# A minibinder for a single-stranded DNA-binding protein

The target is the single-stranded DNA-binding protein of Acidaminococcus intestini, from a family that coats and protects unpaired DNA.

Target sequence: MNNVNLMGRLTRDPEARTTQSGQSVASFTLAVDRSTKGPKGEKETDFINCVAFGKTAEVVCTYVSKGQRLIVQGRIQTGSYTDKNGNKRYTTNISVSTVEFVEKKERHDQSPMDSFGDGRAKSSWEAQPMQFDEEVPF

The site lies mostly on β-strands. It includes the stretch from E15 to S27, a neighboring surface around V51, F53 and R75, and a strand and loop running from Q77 to K84.

The binder is an 80-residue protein with three helices.

Starting design: GNPPRAEDLMDAVLRRVIREFQDAIDRVRRRGSARNRDRAERIMVMLYVLVVASPPASREVMRQVDRALDDFFRAMYGNQ

Here is the predicted structure of the unmutated complex.
Amino acid sequence: MNNVNLMGRLTRDPEARTTQSGQSVASFTLAVDRSTKGPKGEKETDFINCVAFGKTAEVVCTYVSKGQRLIVQGRIQTGSYTDKNGNKRYTTNISVSTVEFVEKKERHDQSPMDSFGDGRAKSSWEAQPMQFDEEVPF
Amino acid sequence: GNPPRAEDLMDAVLRRVIREFQDAIDRVRRRGSARNRDRAERIMVMLYVLVVASPPASREVMRQVDRALDDFFRAMYGNQ
């Protein structure tokens, strides 16, 4: 079984190409923070290369850019080639099957508006309150 | 002699991968088994990552990449 689910942020805008027949391919890298730290407390991030094609590629390129969060489901694909210096190089990429966008607003499960409607309690999450506008948990 | 330019070395790498890709596509055309389709997809993913991550290849090689990608999509998802 080969199935991977990742959530991370794009390190750059996707690199896309559309063929003469109108088929799209897109490449992007997700920055995924590790859930644990090393013994010295240092944060570590994994950089995972992803490739999508067809409709999924079009969606990614239309709606996602550098820094935005994305959920990806796909499979690991490995390969190897001989580079320009004669050295064998190995590749590990995620072949993307589906993507899911991550929104700052919740899905209203558990009534997240109750949190926003802390209207009174704007100060309750506060300290950082905003002012307004959105709550934004910003 | 003169050392090859970086572009020429990249072209050579890409041409080899493109040949491998074309062979995989031809196998899918002859028999669209899950194994043949998986191999073609694996090489396509690797080829595209190389194209994106490397210095620009020559226009000639990039045209070959575009043609190979078209052939891949036709073999995998069908023209009718």
């Amino acid at each position: 079984m080969n199935n991977v689910n990742l959530m991370g942020r794009l390190t750059r805008d996707p690199e896309a190409r559309t063929t003469q027949s109108g088929q799209s391919v897109a490449s992007f890298t997700l920055a995924v923070d590790r859930s644990t730290k090393g013994p010295k407390g240092e944060k570590e991030t994994d950089f995972i290369n992803c490739v999508a094609f067809g409709k999924t590629a079009e969606v990614v390129c239309t709606y996602v850019s550098k820094g935005q969060r994305l959920i990806v489901q796909g499979r690991i694909q490995t390969g190897s080639y001989t580079d320009k210096n004669g050295n064998k190089r190995y590749t590990t990429n995620i072949s993307v099957s589906t993507v899911e966008f991550v929104e700052k607003k919740e899905r209203h499960d558990q009534s997240p508006m109750d949190s926003f409607g802390d209207g009174r309690a704007k100060s309750s999450w506060e300290a950082q309150p905003m002012q307004f506008d959105e709550e934004v948990p910003f | 002699g003169n050392p090859p330019r970086a572009e020429d070395l990249m072209d050579a790498v890409l041409r080899r991968v493109i040949r491998e890709f074309q062979d995989a596509i031809d196998r899918v055309r002859r028999r669209g088994s899950a194994r043949n389709r998986d191999r073609a997809e694996r090489i396509m993913v690797m080829l595209y990552v190389l194209v994106v991550a490397s210095p620009p290849a020559s226009r000639e090689v990039m045209r070959q990449v575009d043609r190979a990608l078209d052939d891949f999509f036709r073999a995998m998802y069908g023209n009718q």

Its N-terminal loop and first helix meet target Y81, D83 and K84, its second helix crosses the strands, and its third lies near target R17, T19 and F53. All structures and changes in binding described here are predictions, not measurements. Each design is made from the running best and compared with it, and edits always refer to binder residues.

## M46L/D70E

When M46L/D70E is modeled, the complex is stabilized. In the second helix, leucine 46 keeps methionine's contact with target Y81 and exchanges G79 and S80 for T91. In the third, the longer glutamate 70 retains the hydrogen bonds to target T19 and S21, while its packing shifts from T19 to S21. Either edit could account for the gain, and both are carried forward.

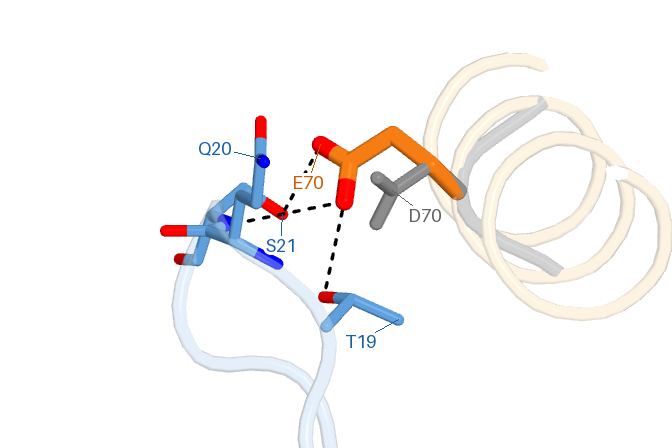
D70E near target T19, Q20 and S21, with the old binder laid onto the new pose; the old side chain is gray, the new one orange and the target's residues blue. The close-ups each come from a single predicted structure, whose polar contacts are dashed; the text goes by what most predictions agree on, which may be fewer bonds.

## D66S

Of the running best and the D66S variant, the running best is predicted to bind far better. Binder D66, in the third helix, forms a salt bridge with target R17. Serine is short and uncharged, and the variant finds no reliable placement on the target, which suggests that this charge pair anchors the helix. D66 stays.

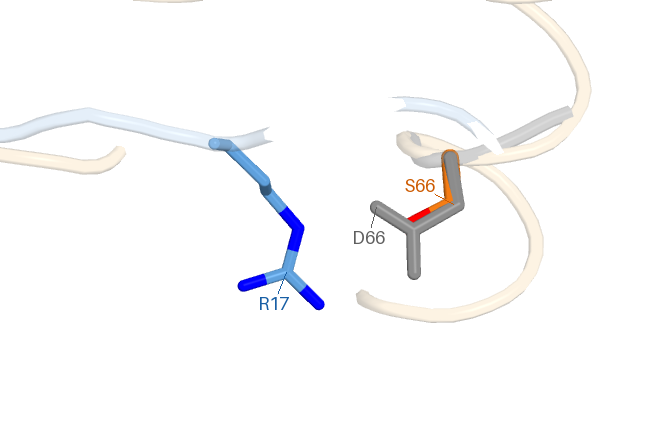
D66S near target R17, with the variant laid onto the earlier design's pose.

## R16K

Adding R16K should weaken binding. Arginine and lysine at this first-helix position both carry a positive charge and only graze target T82. Binder M62 loses its contact with target R17 elsewhere, but the contacts offer no clear explanation. The edit is dropped.

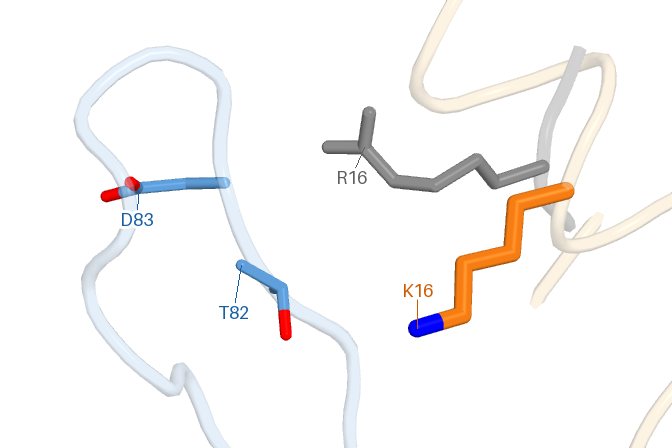
R16K near target T82 and D83.

## V65F

Predicted affinity with V65F improves on the running best. Valine 65, in the third helix, has no lasting contact with the target, whereas phenylalanine reaches target R17. An aromatic ring is a good partner for arginine's long chain and flat, charged tip, which may explain the gain. Binder L69 also comes to rest on target T19 and V25. V65F is carried forward.

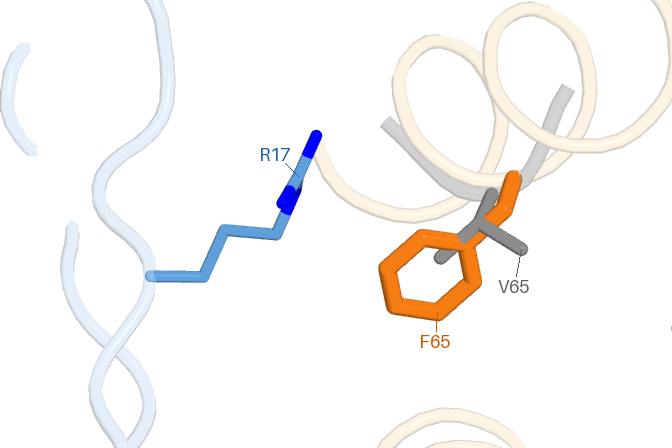
V65F beside target R17.

## M10N

Modeling M10N gives a more stable complex. Methionine 10, in the N-terminal loop, only brushes target K84, while the smaller, polar asparagine packs against it. Binder P4 now meets target Y81, and the backbone of binder E7 hydrogen-bonds to K84. A better-seated loop seems to outweigh the loss of binder L46's contact with Y81 and the approach of two like charges, binder D8 and target D83. M10N joins the running best.

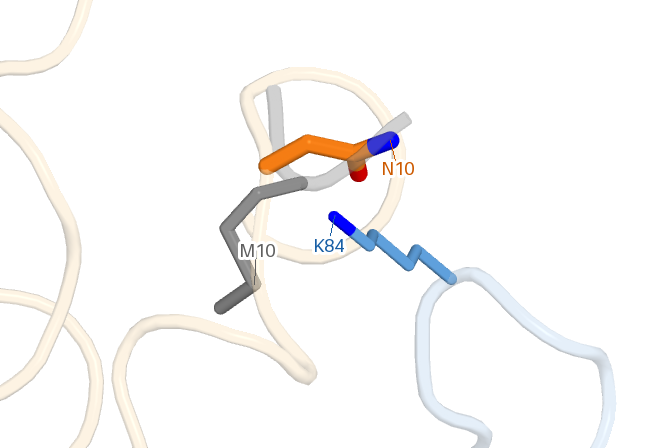
M10N beside target K84.

## R16S/F73M

Between the running best and R16S/F73M, neither is clearly the better predicted binder. Position 16 has no persistent target contact with either side chain. In the third helix, methionine 73 keeps phenylalanine's packing on target Q23 and F53 but loses T19, so a flexible hydrophobic chain may do much of the ring's work. Neither edit is kept.

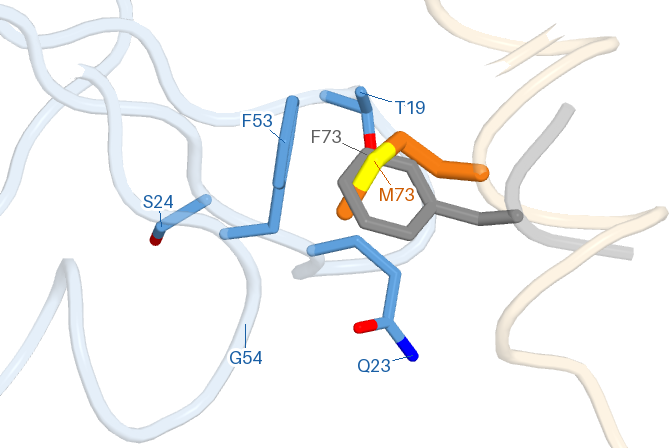
F73M among target T19, Q23, S24, F53 and G54.

## Q22R

Q22R should make no real difference to binding. Neither glutamine nor arginine at this first-helix position engages the target, so the added charge has no evident partner. Q22 stays.

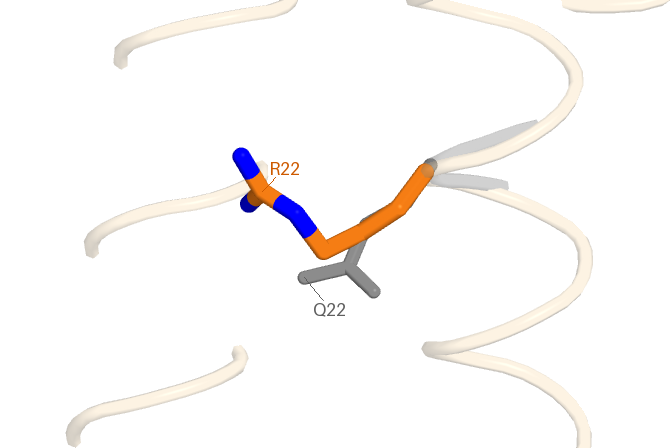
Q22R, with no target residue close enough to be drawn.

## R16S/Y48F

Expected affinity with R16S/Y48F is about that of the running best. Serine 16 again stays clear of the target. Binder Y48, in the second helix, packs on target R17, V25, A26 and S27 and hydrogen-bonds to the backbone of E15 and R17. Phenylalanine lacks the hydroxyl and loses those bonds, but keeps the packing and adds A16. The pair is not adopted.

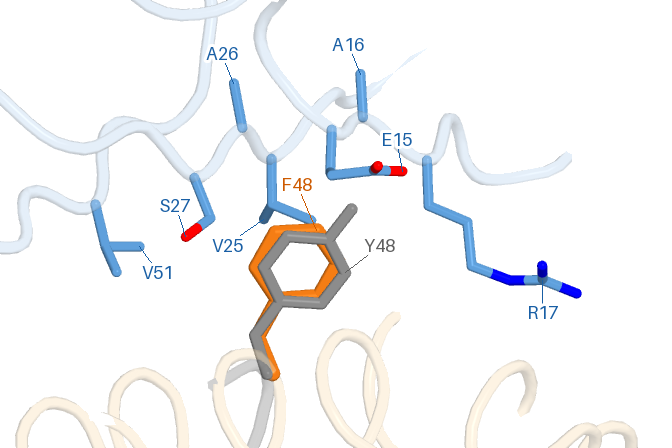
Y48F among target E15, A16, R17, V25, A26, S27 and V51.

## A6P/Y48F

With A6P/Y48F, the modeled complex is essentially unaffected. Neither alanine nor the more rigid proline at loop position 6 holds a target contact, although nearby binder P4 leaves target Y81. Phenylalanine 48 again trades hydrogen bonds for contact with target A16. The running best stands.

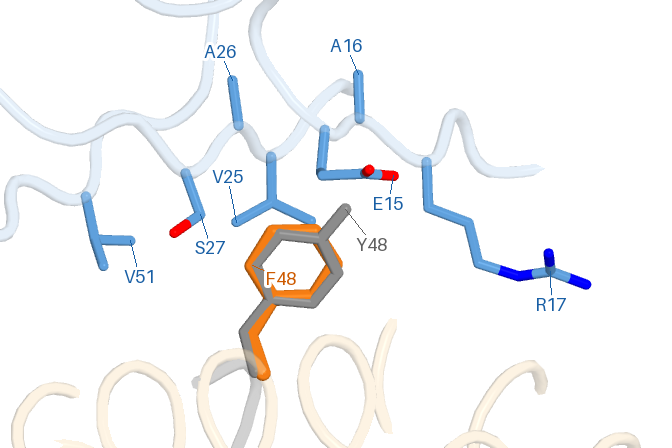
Y48F, from the A6P/Y48F design, near target E15 to R17 and V25 to S27.

## V13N/Y48H

Against V13N/Y48H, the running best is the better predicted binder. Valine 13, in the first helix, packs on target Y81, D83 and K84. Asparagine gives up Y81 and hydrogen-bonds to the backbone of T82, D83 and K84. Histidine 48 hydrogen-bonds to target E15 and S27 but no longer packs on R17 or A26. The binder's loop also loses D8's salt bridge to target R89 and N10's contact with K84.

The new polar bonds apparently fail to repay these losses, though the cost cannot be assigned to either edit. Both are dropped.

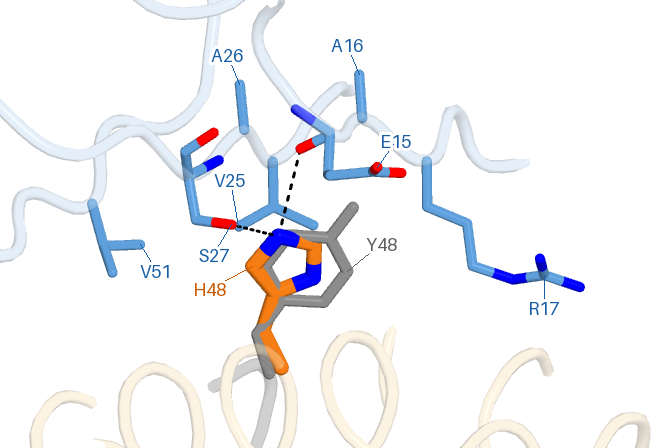
Y48H among target E15, A16, R17, V25, A26, S27 and V51.

## Y48F

Y48F alone should leave binding about the same. The ring still lies on target R17 and V25 to S27, gaining A16 as the backbone hydrogen bonds disappear. With the edit isolated, the likely reading is that ring packing matters here and the hydroxyl adds little on balance. Y48 is retained.

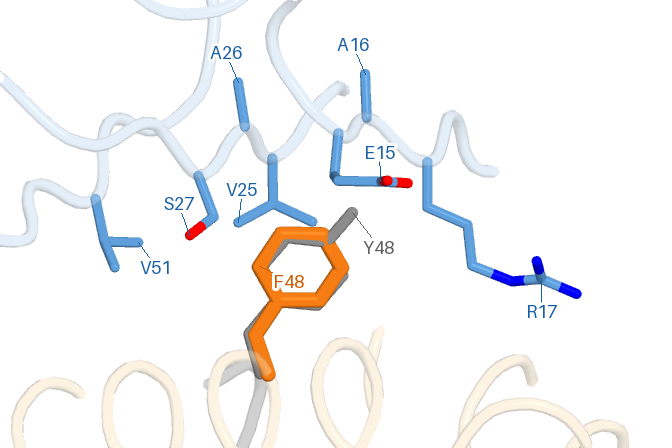
Y48F alone, near target E15 to R17, V25 to S27 and V51.

## E41P

Predicted affinity with E41P falls far below the running best. Binder E41, in the second helix, packs on target F53 and forms a salt bridge with R75. The variant has no dependable bound arrangement. Proline removes the charge and also lacks the backbone NH that a helix needs, so it may distort this central part of the binder. The edit is dropped.

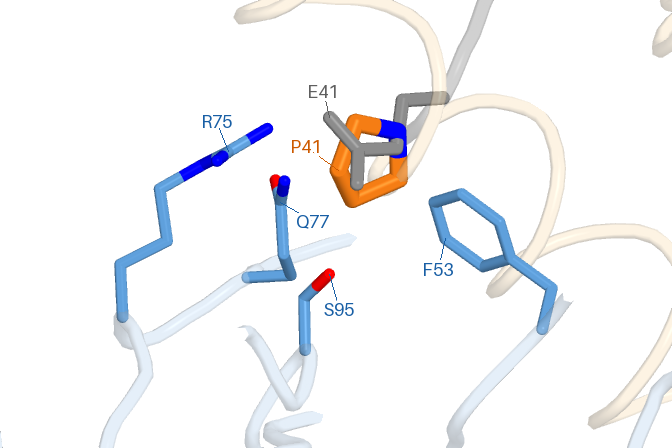
E41P near target F53, R75, Q77 and S95, with the variant laid onto the earlier design's pose.

## R42E

When R42E is modeled, the complex is about as stable as before. Both side chains at this second-helix position pack on target Q77, which binder V45 now touches too. Glutamine is neutral, which may be why reversing the charge matters so little. R42 stays.

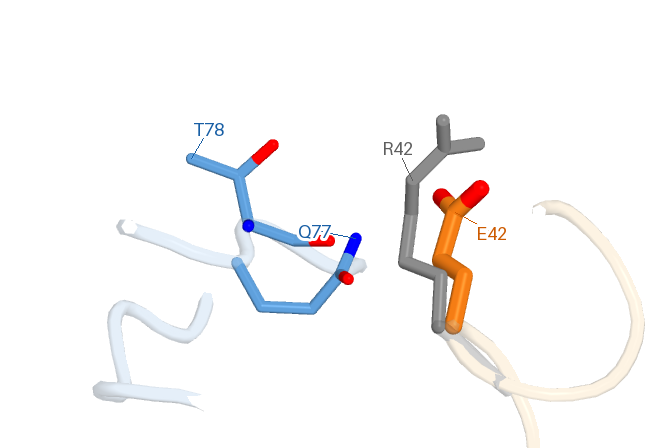
R42E beside target Q77 and T78.

## L50A

The running best is predicted to bind far better than the L50A variant. Leucine 50, in the second helix, packs on the ring of target Y81, and alanine is too short to maintain contact. The size of the loss suggests that covering this ring is central to the interface. L50 is retained.

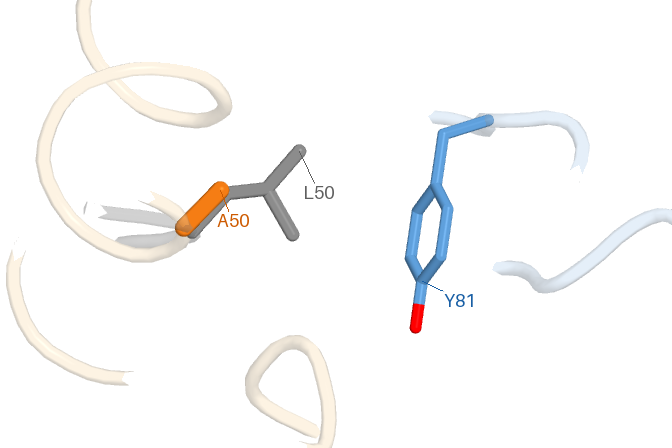
L50A near target Y81.

## V13R/E41Y

Adding V13R/E41Y should make binding much weaker. Arginine puts a long, positive chain where valine fits beside target Y81, D83 and K84, and tyrosine puts a bulky ring where glutamate meets target F53 and R75. No trustworthy complex emerges, so the new contacts are unknown and either edit could be responsible. Neither is kept.

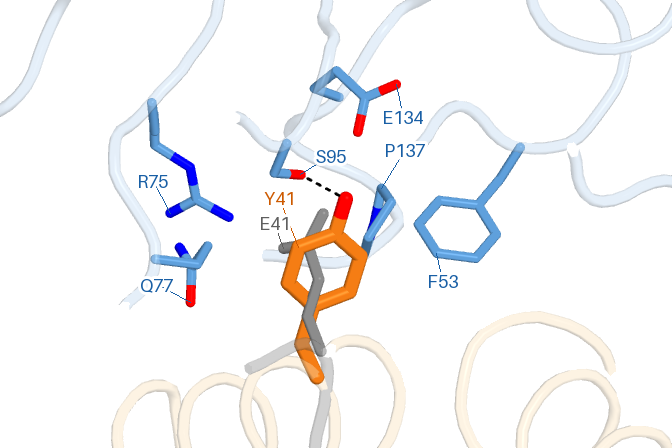
E41Y near target F53, R75, Q77, S95, E134 and P137.

## L50Y

Expected affinity with L50Y declines from the running best. Tyrosine still packs on target Y81, but binder P4 loses that ring and the backbone of binder E7 loses its hydrogen bond to target K84. The larger side chain may crowd the N-terminal loop. Taken with L50A, this points to a preference for leucine's intermediate size, and L50 stays.

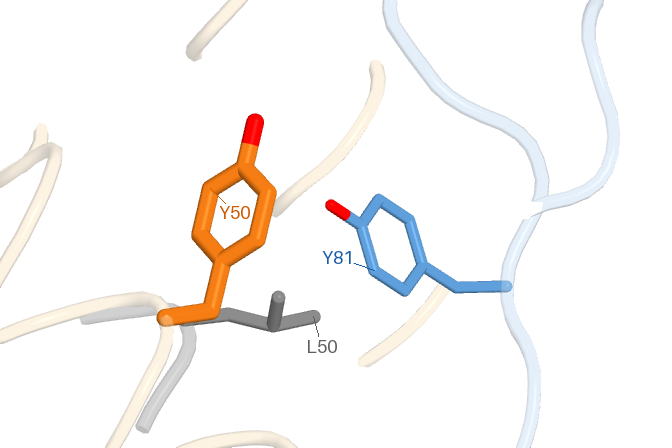
L50Y against target Y81.

## E41L

Modeling E41L leaves the stability of the complex about unchanged. Leucine gives up the salt bridge with target R75, keeps the packing on F53 and adds F138, while binder R42 loses target Q77. The charge at 41 therefore seems replaceable, making helix disruption the likelier cause of the proline result. The edit is not adopted.

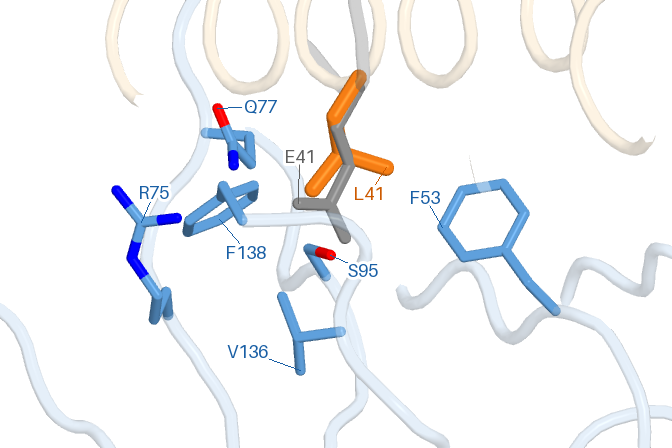
E41L among target F53, R75, Q77, S95, V136 and F138.

## V13Y

Of the running best and V13Y, the running best is by far the better predicted binder. Tyrosine keeps contact with target Y81 and hydrogen-bonds to the backbone of T82, but loses valine's packing on D83 and K84. Binder D8 and N10 lose their contacts with target R89 and K84, as in V13N/Y48H. The ring probably fits poorly in a space suited to a compact side chain. V13 stays.

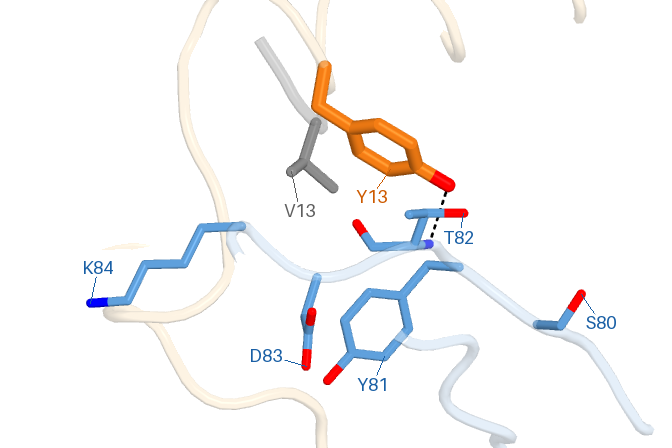
V13Y beside target S80, Y81, T82, D83 and K84.

## M44I

M44I should leave binding much as it is. Methionine and isoleucine at this second-helix position both pack on target F53, which seems to accept either hydrophobic shape. Elsewhere, gains and losses appear to balance: binder L46 and E70 pick up target Y81 and T19, while binder P4 and Y48 lose Y81 and R17. M44 is retained.

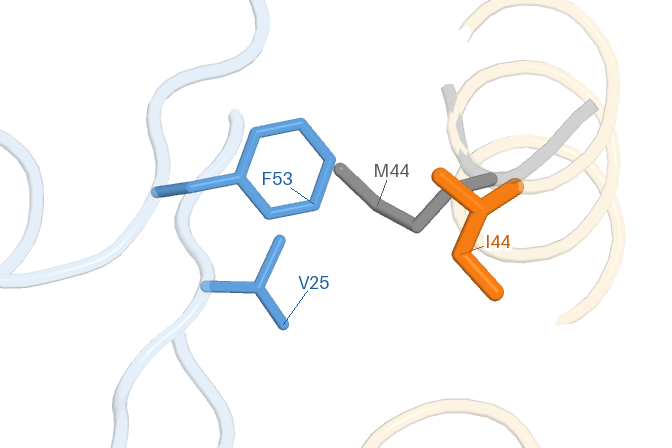
M44I near target V25 and F53.

## The overall best design

The best design carries M10N/M46L/V65F/D70E. It is predicted to bind far better than the starting design, and its interface is modeled with confidence.

Final design: GNPPRAEDLNDAVLRRVIREFQDAIDRVRRRGSARNRDRAERIMVLLYVLVVASPPASREVMRQFDRALEDFFRAMYGNQ

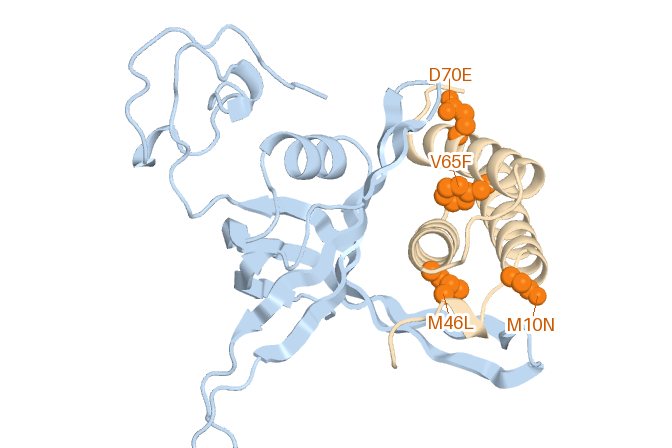
The whole final complex, with the target pale blue, the binder pale orange and the side chains that differ from the start as orange spheres.

## What the target wants

Around target R17, the predictions favor an acidic side chain at binder position 66, an aromatic ring at 65, and tyrosine or phenylalanine at 48. Around target Y81 and K84, they favor leucine at 50, compact valine at 13 and asparagine at 10. Leucine 46 on target T91 and glutamate 70 at T19 and S21 are favored as a pair.

Target F53 is more accommodating, apparently needing only nonpolar packing from its partners: the chain of glutamate or leucine at 41, methionine or isoleucine at 44, and phenylalanine or probably methionine at 73. Positions 22 and 42 tolerate the changes of charge tried.

The predictions argue against removing the charge at 66, shrinking or enlarging 50, adding bulk at 13, and placing proline at 41. They also disfavor lysine at 16, for reasons the contacts do not reveal. Extra hydrogen bonds are not expected to help when they come at the cost of close packing.